Q: The target is the ESAT-6-like protein of Carbonactinospora thermoautotrophica.

Target sequence: MSGPAIIDVDFALMQQGVDAIKNTGKVMYEQLSQIKKDVQRLRGVWEGEASDAFDQRWQDVEKYAESAILNLARLGEILGNAKEIFNTAEQQNLQMLG

Starting nanobody, numbered sequentially: QVQLVESGGGLVQAGGSLTLSCVASGRKDLRYAMGWFRQAPGKEREFVAAIQTIVGITNYADSVKGRFTISRDDAKNTVYLQMNSLKPEETAVYYCAAGGLLTTDPTSPEYAYWGQGTQVTVSS

Computed backbone of the complex, before any changes:
Amino acid sequence: MSGPAIIDVDFALMQQGVDAIKNTGKVMYEQLSQIKKDVQRLRGVWEGEASDAFDQRWQDVEKYAESAILNLARLGEILGNAKEIFNTAEQQNLQMLG
Amino acid sequence: QVQLVESGGGLVQAGGSLTLSCVASGRKDLRYAMGWFRQAPGKEREFVAAIQTIVGITNYADSVKGRFTISRDDAKNTVYLQMNSLKPEETAVYYCAAGGLLTTDPTSPEYAYWGQGTQVTVSS
């Protein structure tokens, strides 16, 4: 019979989740940065009302992508903190049972 | 509105080590990208290292890779540059720079905010 249910928490799975979230944020940042560079290159050769409309839409996309990257970073922090709280509680329980 | 204050510069012997600090204040969304640049007398300001403080991605100039390390302490609003195995040609004023999350080219001096600089002198 294992100890309390809290010591059955799969820390490896939690860590995989933390790593996946952080890696997703890095990939999004890298891809969006490349797209922004490409957009700036396009803007160097494109003029007119269609170009102005594209700029406005791109600014909207950039704003939403920044929010998504910030939210992913926050989510990774939250899961990482939760993992540490569970790990601390498990070490205390093991010491009591020990 | 971002303010950047560098410190840690000074005189060091070739082969020695030095750590620069950049304490940042002001709107955090305007300083998610931070970097170090340097300028020797009579030369253009050149890129040294950069960090995207949210996702942790770093970039280094080829001339400093393996010897310099950029890092951050978010609790202290500080970015560090650890410089090891310093060479006399690295004598320069080192500047801290900051920009928004999606700085297009972290190696370009197109950052919006700059510190006053700190002198690093590497003697032979």

A: All structures and binding effects discussed here come from computer prediction, not from experiments.

Q: The first mutant puts aspartate in place of the nanobody's Ile57, lysine in place of Leu101 and glutamine in place of Thr104. On the target, Ile57 touches Lys26, Tyr29 and Glu30, Leu101 touches Glu66 and Ile69, and Thr104 meets Lys37. What happens?

A: It is predicted to bind much worse, with no reliable placement on the target. Charging two hydrophobic contact residues may be costly, but the three substitutions cannot be judged separately.

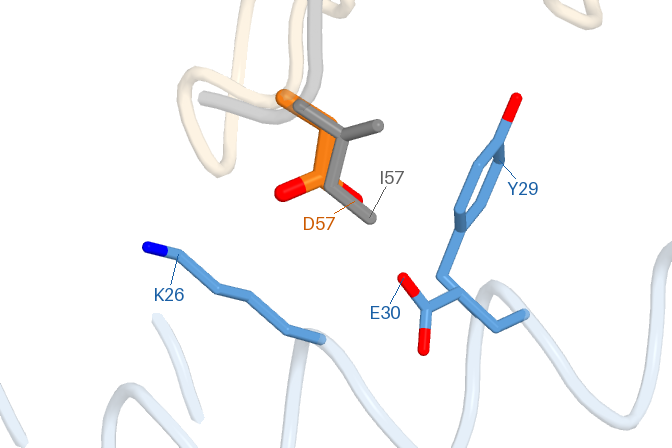
Aspartate in place of Ile57, overlaid on the parent's pose near target Lys26, Tyr29 and Glu30, with the old side chain gray, the new orange and target residues blue. Throughout, dashed lines are the polar contacts of just the one model drawn; the discussion ignores those that don't recur across predictions.

Q: Ile54, in CDR2, rests against the target's Leu70. What about leucine in its place?

A: Predicted binding is worse, and the docking becomes uncertain. The two residues are equally large, so where the side chain branches probably matters.

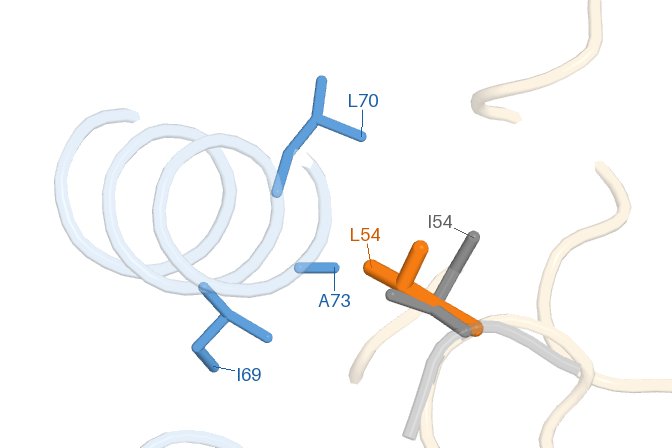
Leucine in place of Ile54, near target Ile69, Leu70 and Ala73.

Q: Suppose tryptophan goes in place of Gln52, Ile57 and Leu102. All three touch target Tyr29, and Leu102 also reaches Leu32, Lys36, Glu62 and Glu66.

A: That mutant is predicted to bind far worse and finds no dependable position. Three bulky rings may overcrowd the space around one tyrosine.

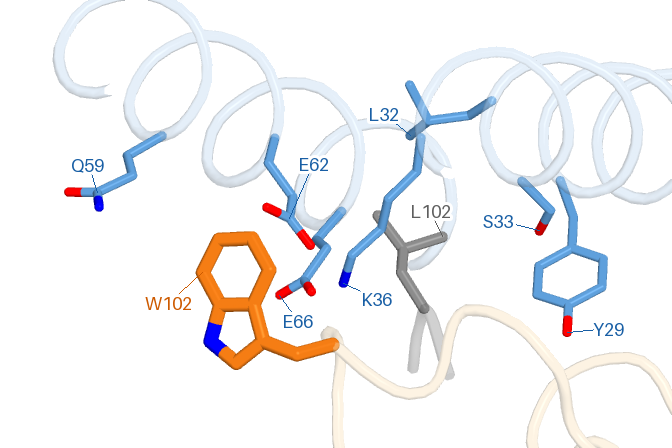
Tryptophan in place of Leu102, overlaid on the parent's pose near target Tyr29, Leu32, Lys36 and Glu66.

Q: And valine in place of Tyr32, the CDR1 residue lying against target Leu70?

A: The prediction is for much worse binding, without a clear binding mode. Valine is hydrophobic too, but probably too short to replace the ring's contact.

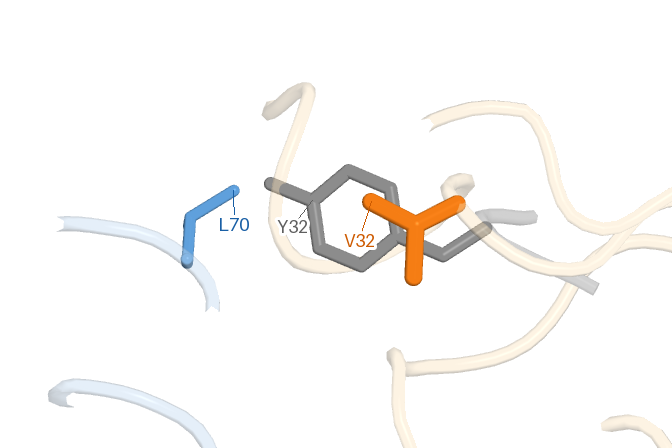
Valine in place of Tyr32, near target Leu70.

Q: What does arginine do in place of Ile54, beside target Leu70?

A: It is predicted to bind far worse, and no convincing complex forms. A long, charged side chain seems a poor substitute for a compact one against leucine.

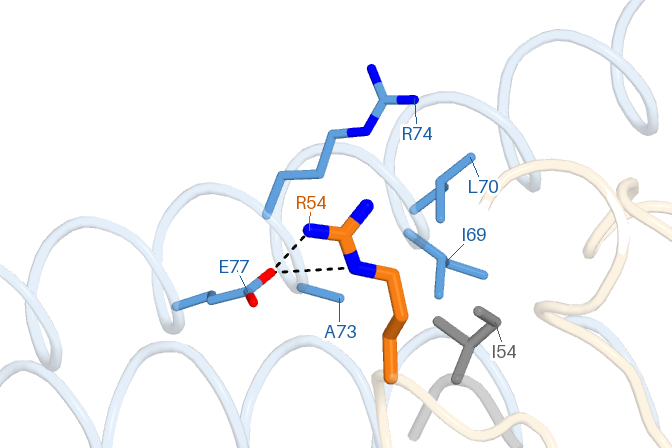
Arginine in place of Ile54, near target Leu70, Ala73, Arg74 and Glu77.

Q: Gly56 has no consistent contact with the target. How does aspartate fare in its place?

A: This mutant is predicted to bind better and becomes the parent sequence. Asp56 has no consistent contact either, so the contacts leave the gain unexplained.

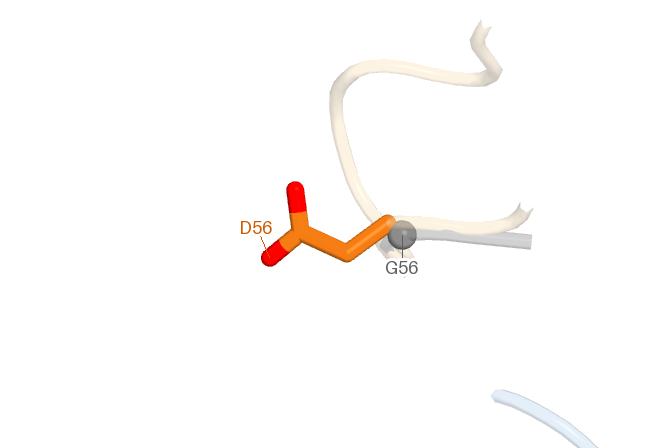
Aspartate in place of Gly56, with no target residue close enough to show.

Q: Now take isoleucine in place of Val55, valine in place of Ile57 and arginine in place of Thr103. In this parent, Val55 touches target Lys26 and Tyr29, Ile57 touches Tyr29 and Glu30, and Thr103 hydrogen-bonds to Tyr29.

A: Binding is predicted to be better, and all three enter the parent sequence. Ile55 lies against target Gly25 and Tyr29, and Val57 against Lys26 and Tyr29. Arg103 has a backbone hydrogen bond with Tyr29 and a salt bridge with Glu66.

The nanobody also shifts. Its Lys28 pairs with target Glu77, and its Tyr32 gains contact with Arg74 and a hydrogen bond to Glu77. Its Leu101 leaves target Glu66 and Ile69, and its Leu102 leaves Leu32. The new charge pairs plausibly help, though no single substitution can take the credit.

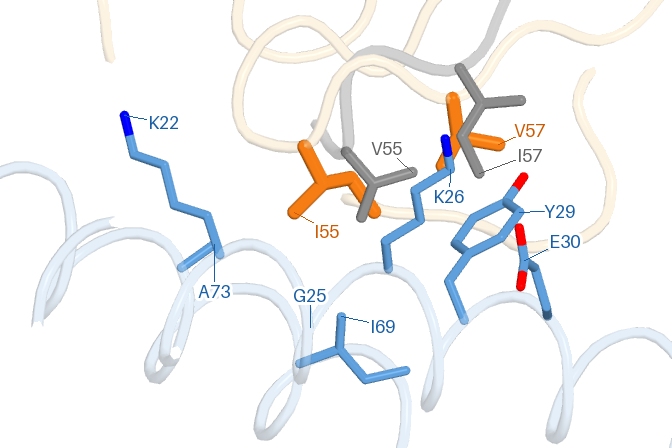
Isoleucine in place of Val55 and valine in place of Ile57, near target Gly25, Lys26, Tyr29 and Glu30.

Q: Ile54 now touches target Leu70, Ala73 and Arg74. What does leucine do in its place in this setting?

A: It is predicted to bind much worse. Leu54 keeps only Ala73. The nanobody's Asn59 also loses its hydrogen bond to target Tyr29, and its Leu102 loses Tyr29 and Glu66. A misfit here apparently disturbs the wider interface.

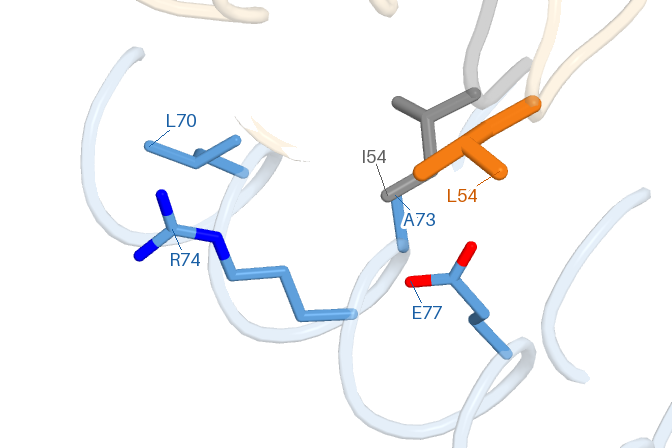
Leucine in place of Ile54, near target Leu70, Ala73, Arg74 and Glu77.

Q: What about tyrosine in place of Asn59, which hydrogen-bonds to target Tyr29?

A: Far worse binding is predicted, with no settled pose. Tyrosine can form hydrogen bonds, but its hydroxyl probably sits too far out to reproduce this one.

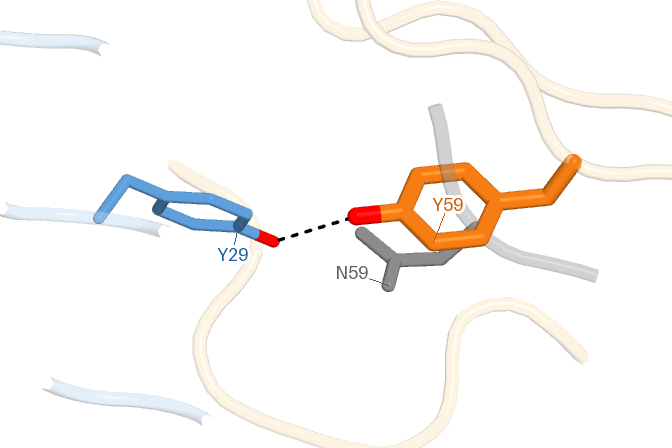
Tyrosine in place of Asn59, near target Tyr29.

Q: Another mutant has leucine in place of Gln52 and proline in place of both Thr104 and Ser108. Gln52 touches target Tyr29. Thr104 touches Tyr29, Leu32 and Ser33 and hydrogen-bonds to Glu62 and Glu66, the latter partly through backbone. Ser108 has no regular contact.

A: It is predicted to bind much worse and cannot be placed with confidence. Proline lacks a backbone NH and could break the backbone bond to Glu66, although the other substitutions may contribute.

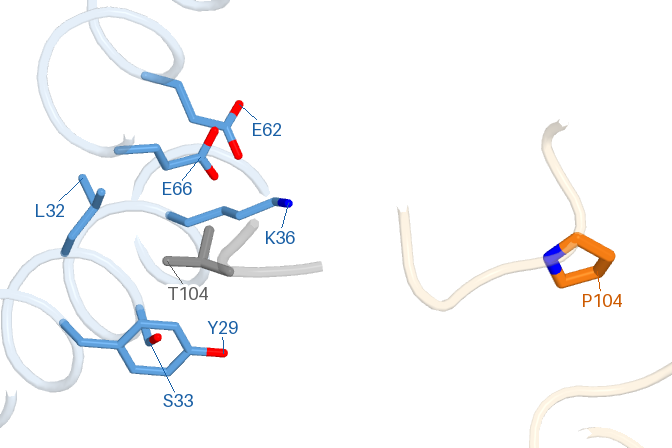
Proline in place of Thr104, overlaid on the parent's pose near target Tyr29, Leu32, Glu62 and Glu66.

Q: Pro109, in CDR3, makes no lasting contact with the target. What if glycine takes its place?

A: Predicted binding is far worse, and the pose is uncertain. The contacts offer no explanation, but rigid proline may hold the loop in shape.

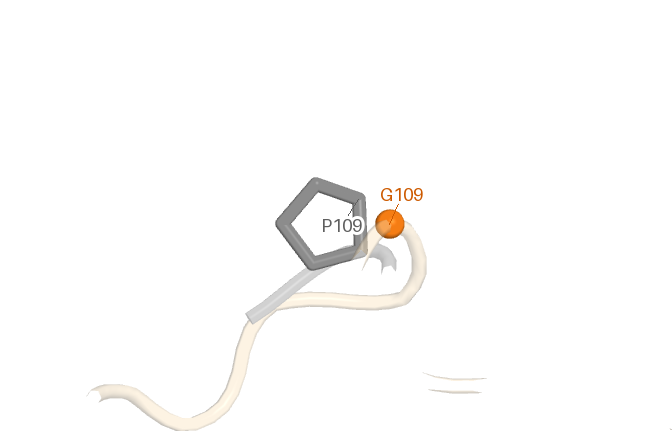
Glycine in place of Pro109, overlaid on the parent's pose, with no target residue close enough to show.

Q: And glycine in place of Leu101, which has no steady target contact in this parent?

A: This too is predicted to bind much worse, with no reliable docking. No direct contact accounts for it, so the leucine may support CDR3 internally.

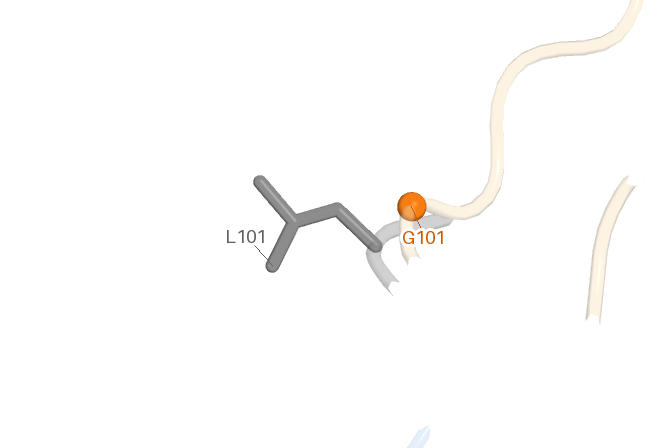
Glycine in place of Leu101, with no target residue close enough to show.

Q: Consider valine in place of Ile54, arginine in place of Asn59 and leucine in place of Arg103. Ile54 touches target Leu70, Ala73 and Arg74, Asn59 bonds to Tyr29, and Arg103 engages Tyr29 and Glu66.

A: The combination is predicted to bind far worse and gives no trustworthy complex. It trims a hydrophobic contact, replaces a hydrogen-bond partner and removes a salt bridge, any of which could be responsible.

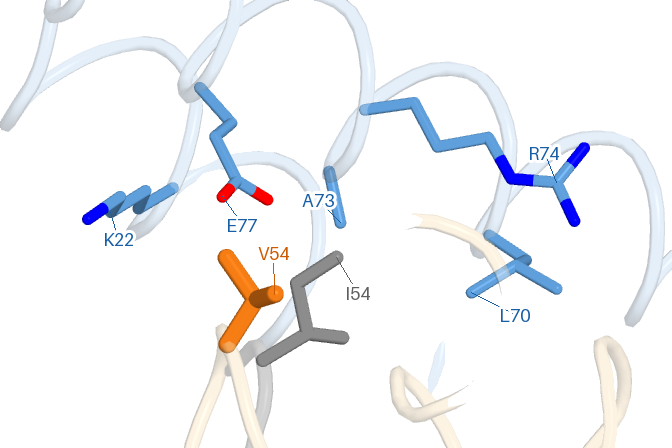
Valine in place of Ile54, near target Leu70, Ala73, Arg74 and Glu77.

Q: What about arginine in place of Lys28, serine in place of Leu30 and valine in place of Thr104? Lys28 pairs with target Glu77, and Leu30 has no regular contact. Thr104 sits against target Tyr29, Leu32 and Ser33 while bonding to Glu62 and Glu66.

A: This mutant is predicted to bind better and is the new parent sequence. Arg28 keeps the salt bridge, and Ser30 has no regular contact. Val104 gives up threonine's side-chain hydrogen bonds but retains its packing and the backbone bond to Glu66, and adds target Lys36.

The nanobody's Tyr32 moves its hydrogen bond from target Glu77 to Arg74, and its Ile54 gains Glu77. A methyl may suit the patch around target Leu32 better than a hydroxyl, but that substitution is not isolated.

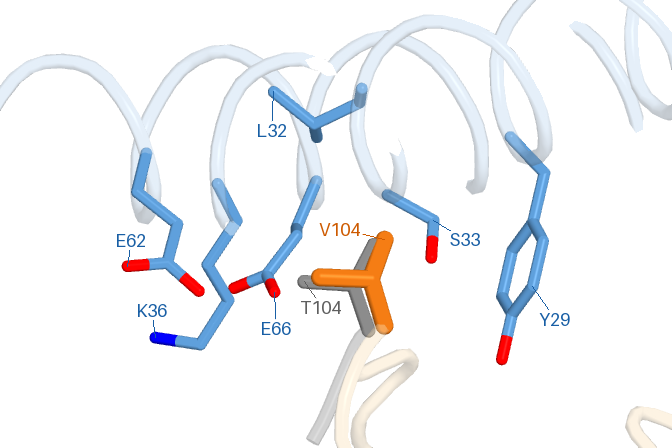
Valine in place of Thr104, near target Tyr29, Leu32, Ser33, Lys36, Glu62 and Glu66.

Q: Leu102 now nestles among target Tyr29, Glu66, Ile69 and Leu70. How does asparagine do in its place?

A: Much worse binding is predicted, with no well-defined pose. Asparagine is similar in size but polar, and this largely hydrophobic patch probably cannot repay the cost of burying an amide.

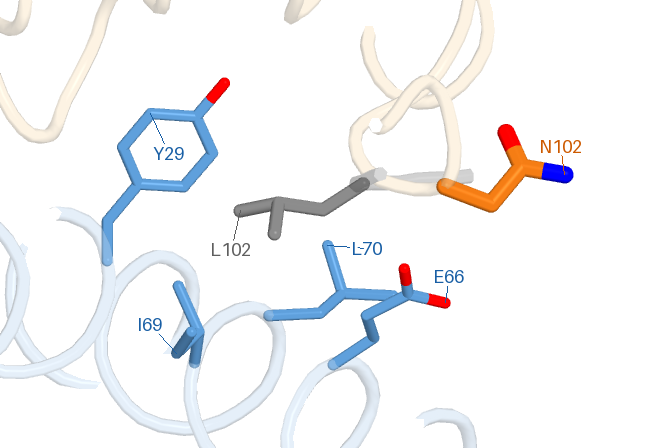
Asparagine in place of Leu102, near target Tyr29, Glu66, Ile69 and Leu70.

Q: Take isoleucine in place of Tyr32, tyrosine in place of Ile54 and methionine in place of Leu102. Tyr32 touches target Leu70 and bonds to Arg74, Ile54 contacts Leu70, Ala73, Arg74 and Glu77, and Leu102 occupies the patch just described.

A: It is predicted to bind far worse. Ile32 keeps only target Leu70, Tyr54 keeps Ala73 and Arg74, and Met102 merely grazes Tyr29. The nanobody's Asp56 also loses a contact that it has with target Lys22 in the parent. Hydrophobic character without the matching shapes seems insufficient.

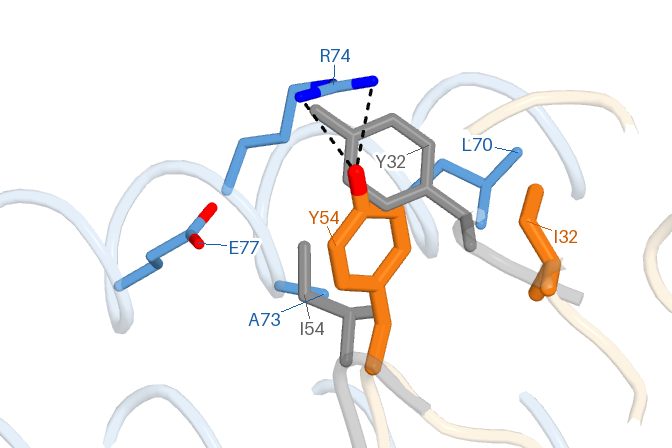
Tyrosine in place of Ile54 and isoleucine in place of Tyr32, near target Leu70, Ala73, Arg74 and Glu77.

Q: What happens with threonine in place of Arg28, leucine in place of Ile54 and proline in place of Val104? Arg28 pairs with target Glu77, Ile54 covers the patch around Ala73, and Val104 packs near Leu32 with a backbone bond to Glu66.

A: The predicted binding is much worse, and no credible pose emerges. Leu54 is already unfavorable alone in earlier parents, and losing the salt bridge and perhaps the backbone bond may add to that.

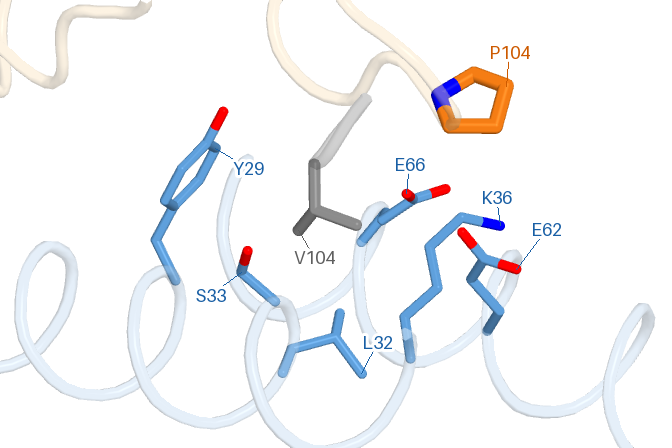
Proline in place of Val104, overlaid on the parent's pose near target Tyr29, Leu32, Lys36 and Glu66.

Q: And leucine in place of Asn59, the hydrogen-bond partner of target Tyr29?

A: It is predicted to bind far worse, with no secure placement. Leucine is about the same size but cannot make the bond. Together with the tyrosine result, that suggests both polarity and reach matter.

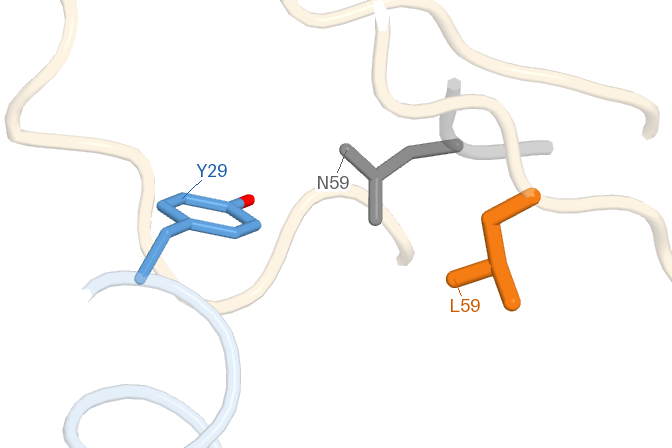
Leucine in place of Asn59, near target Tyr29.

Q: Suppose serine goes in place of Tyr32, threonine in place of Ile54 and isoleucine in place of Leu102. All three old residues touch target Leu70, with Tyr32 also reaching Arg74, Ile54 Ala73, Arg74 and Glu77, and Leu102 Tyr29, Glu66 and Ile69.

A: Binding is predicted to be much worse. Ser32 has no steady contact, Thr54 only brushes target Lys22, Ala73 and Glu77, and Ile102 keeps just Ile69 and Leu70. The nanobody's Val104 gains packing against target Glu66, and its Arg72 moves clear of the like-charged Lys22. However, its Arg28 loses target Glu77 and its Gln52 loses Tyr29. The reduced packing probably outweighs those gains.

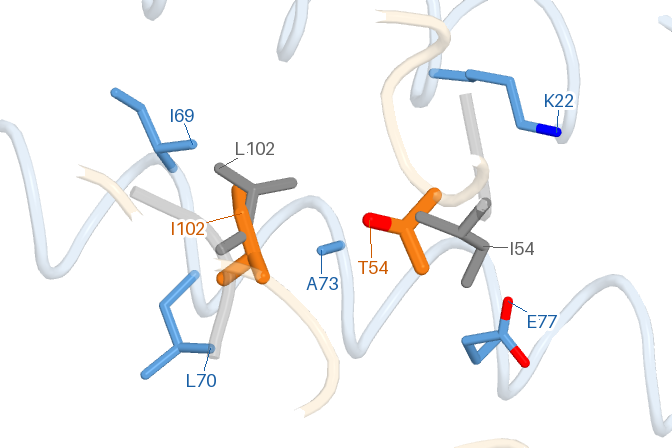
Isoleucine in place of Leu102 and threonine in place of Ile54, with the parent overlaid on the new pose, near target Lys22, Ile69, Leu70, Ala73 and Glu77.

Q: Which design comes out best overall?

A: The current parent sequence, which carries Arg28, Ser30, Ile55, Asp56, Val57, Arg103 and Val104. It is predicted to bind far better than the starting nanobody, with moderate confidence in the interface.

Final sequence: QVQLVESGGGLVQAGGSLTLSCVASGRRDSRYAMGWFRQAPGKEREFVAAIQTIIDVTNYADSVKGRFTISRDDAKNTVYLQMNSLKPEETAVYYCAAGGLLRVDPTSPEYAYWGQGTQVTVSS

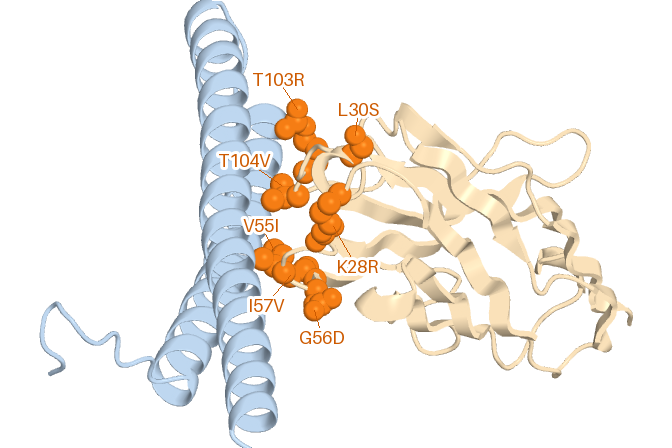
The whole final complex, with the target pale blue, the nanobody pale orange and side chains that differ from the start as orange spheres.

Q: What does this target want from a binder?

A: The predictions favor closely fitted side chains against two helical stretches, around target Tyr29 and Leu70. On the nanobody, that means beta-branched Ile54, aromatic Tyr32 and hydrophobic Leu102 around target Leu70. Target Tyr29 takes packing from Gln52, Ile55, Val57, Leu102 and Val104, and a hydrogen bond from the short amide of Asn59.

The favored design also pairs opposite charges: its Arg28 with target Glu77, its Arg103 with Glu66 and its Asp56 with Lys22. These pairings are not tested individually, and its framework Arg72 remains close to the like-charged target Lys22.

The predictions argue against reshaping position 54 even to leucine, shrinking Tyr32, making position 102 polar, or putting tyrosine or leucine at 59. Clustered tryptophans and proline at 104 are suspect, though seen only in combinations. Glycine is disfavored at Leu101 and Pro109, which seem to matter even without steady contact with the target.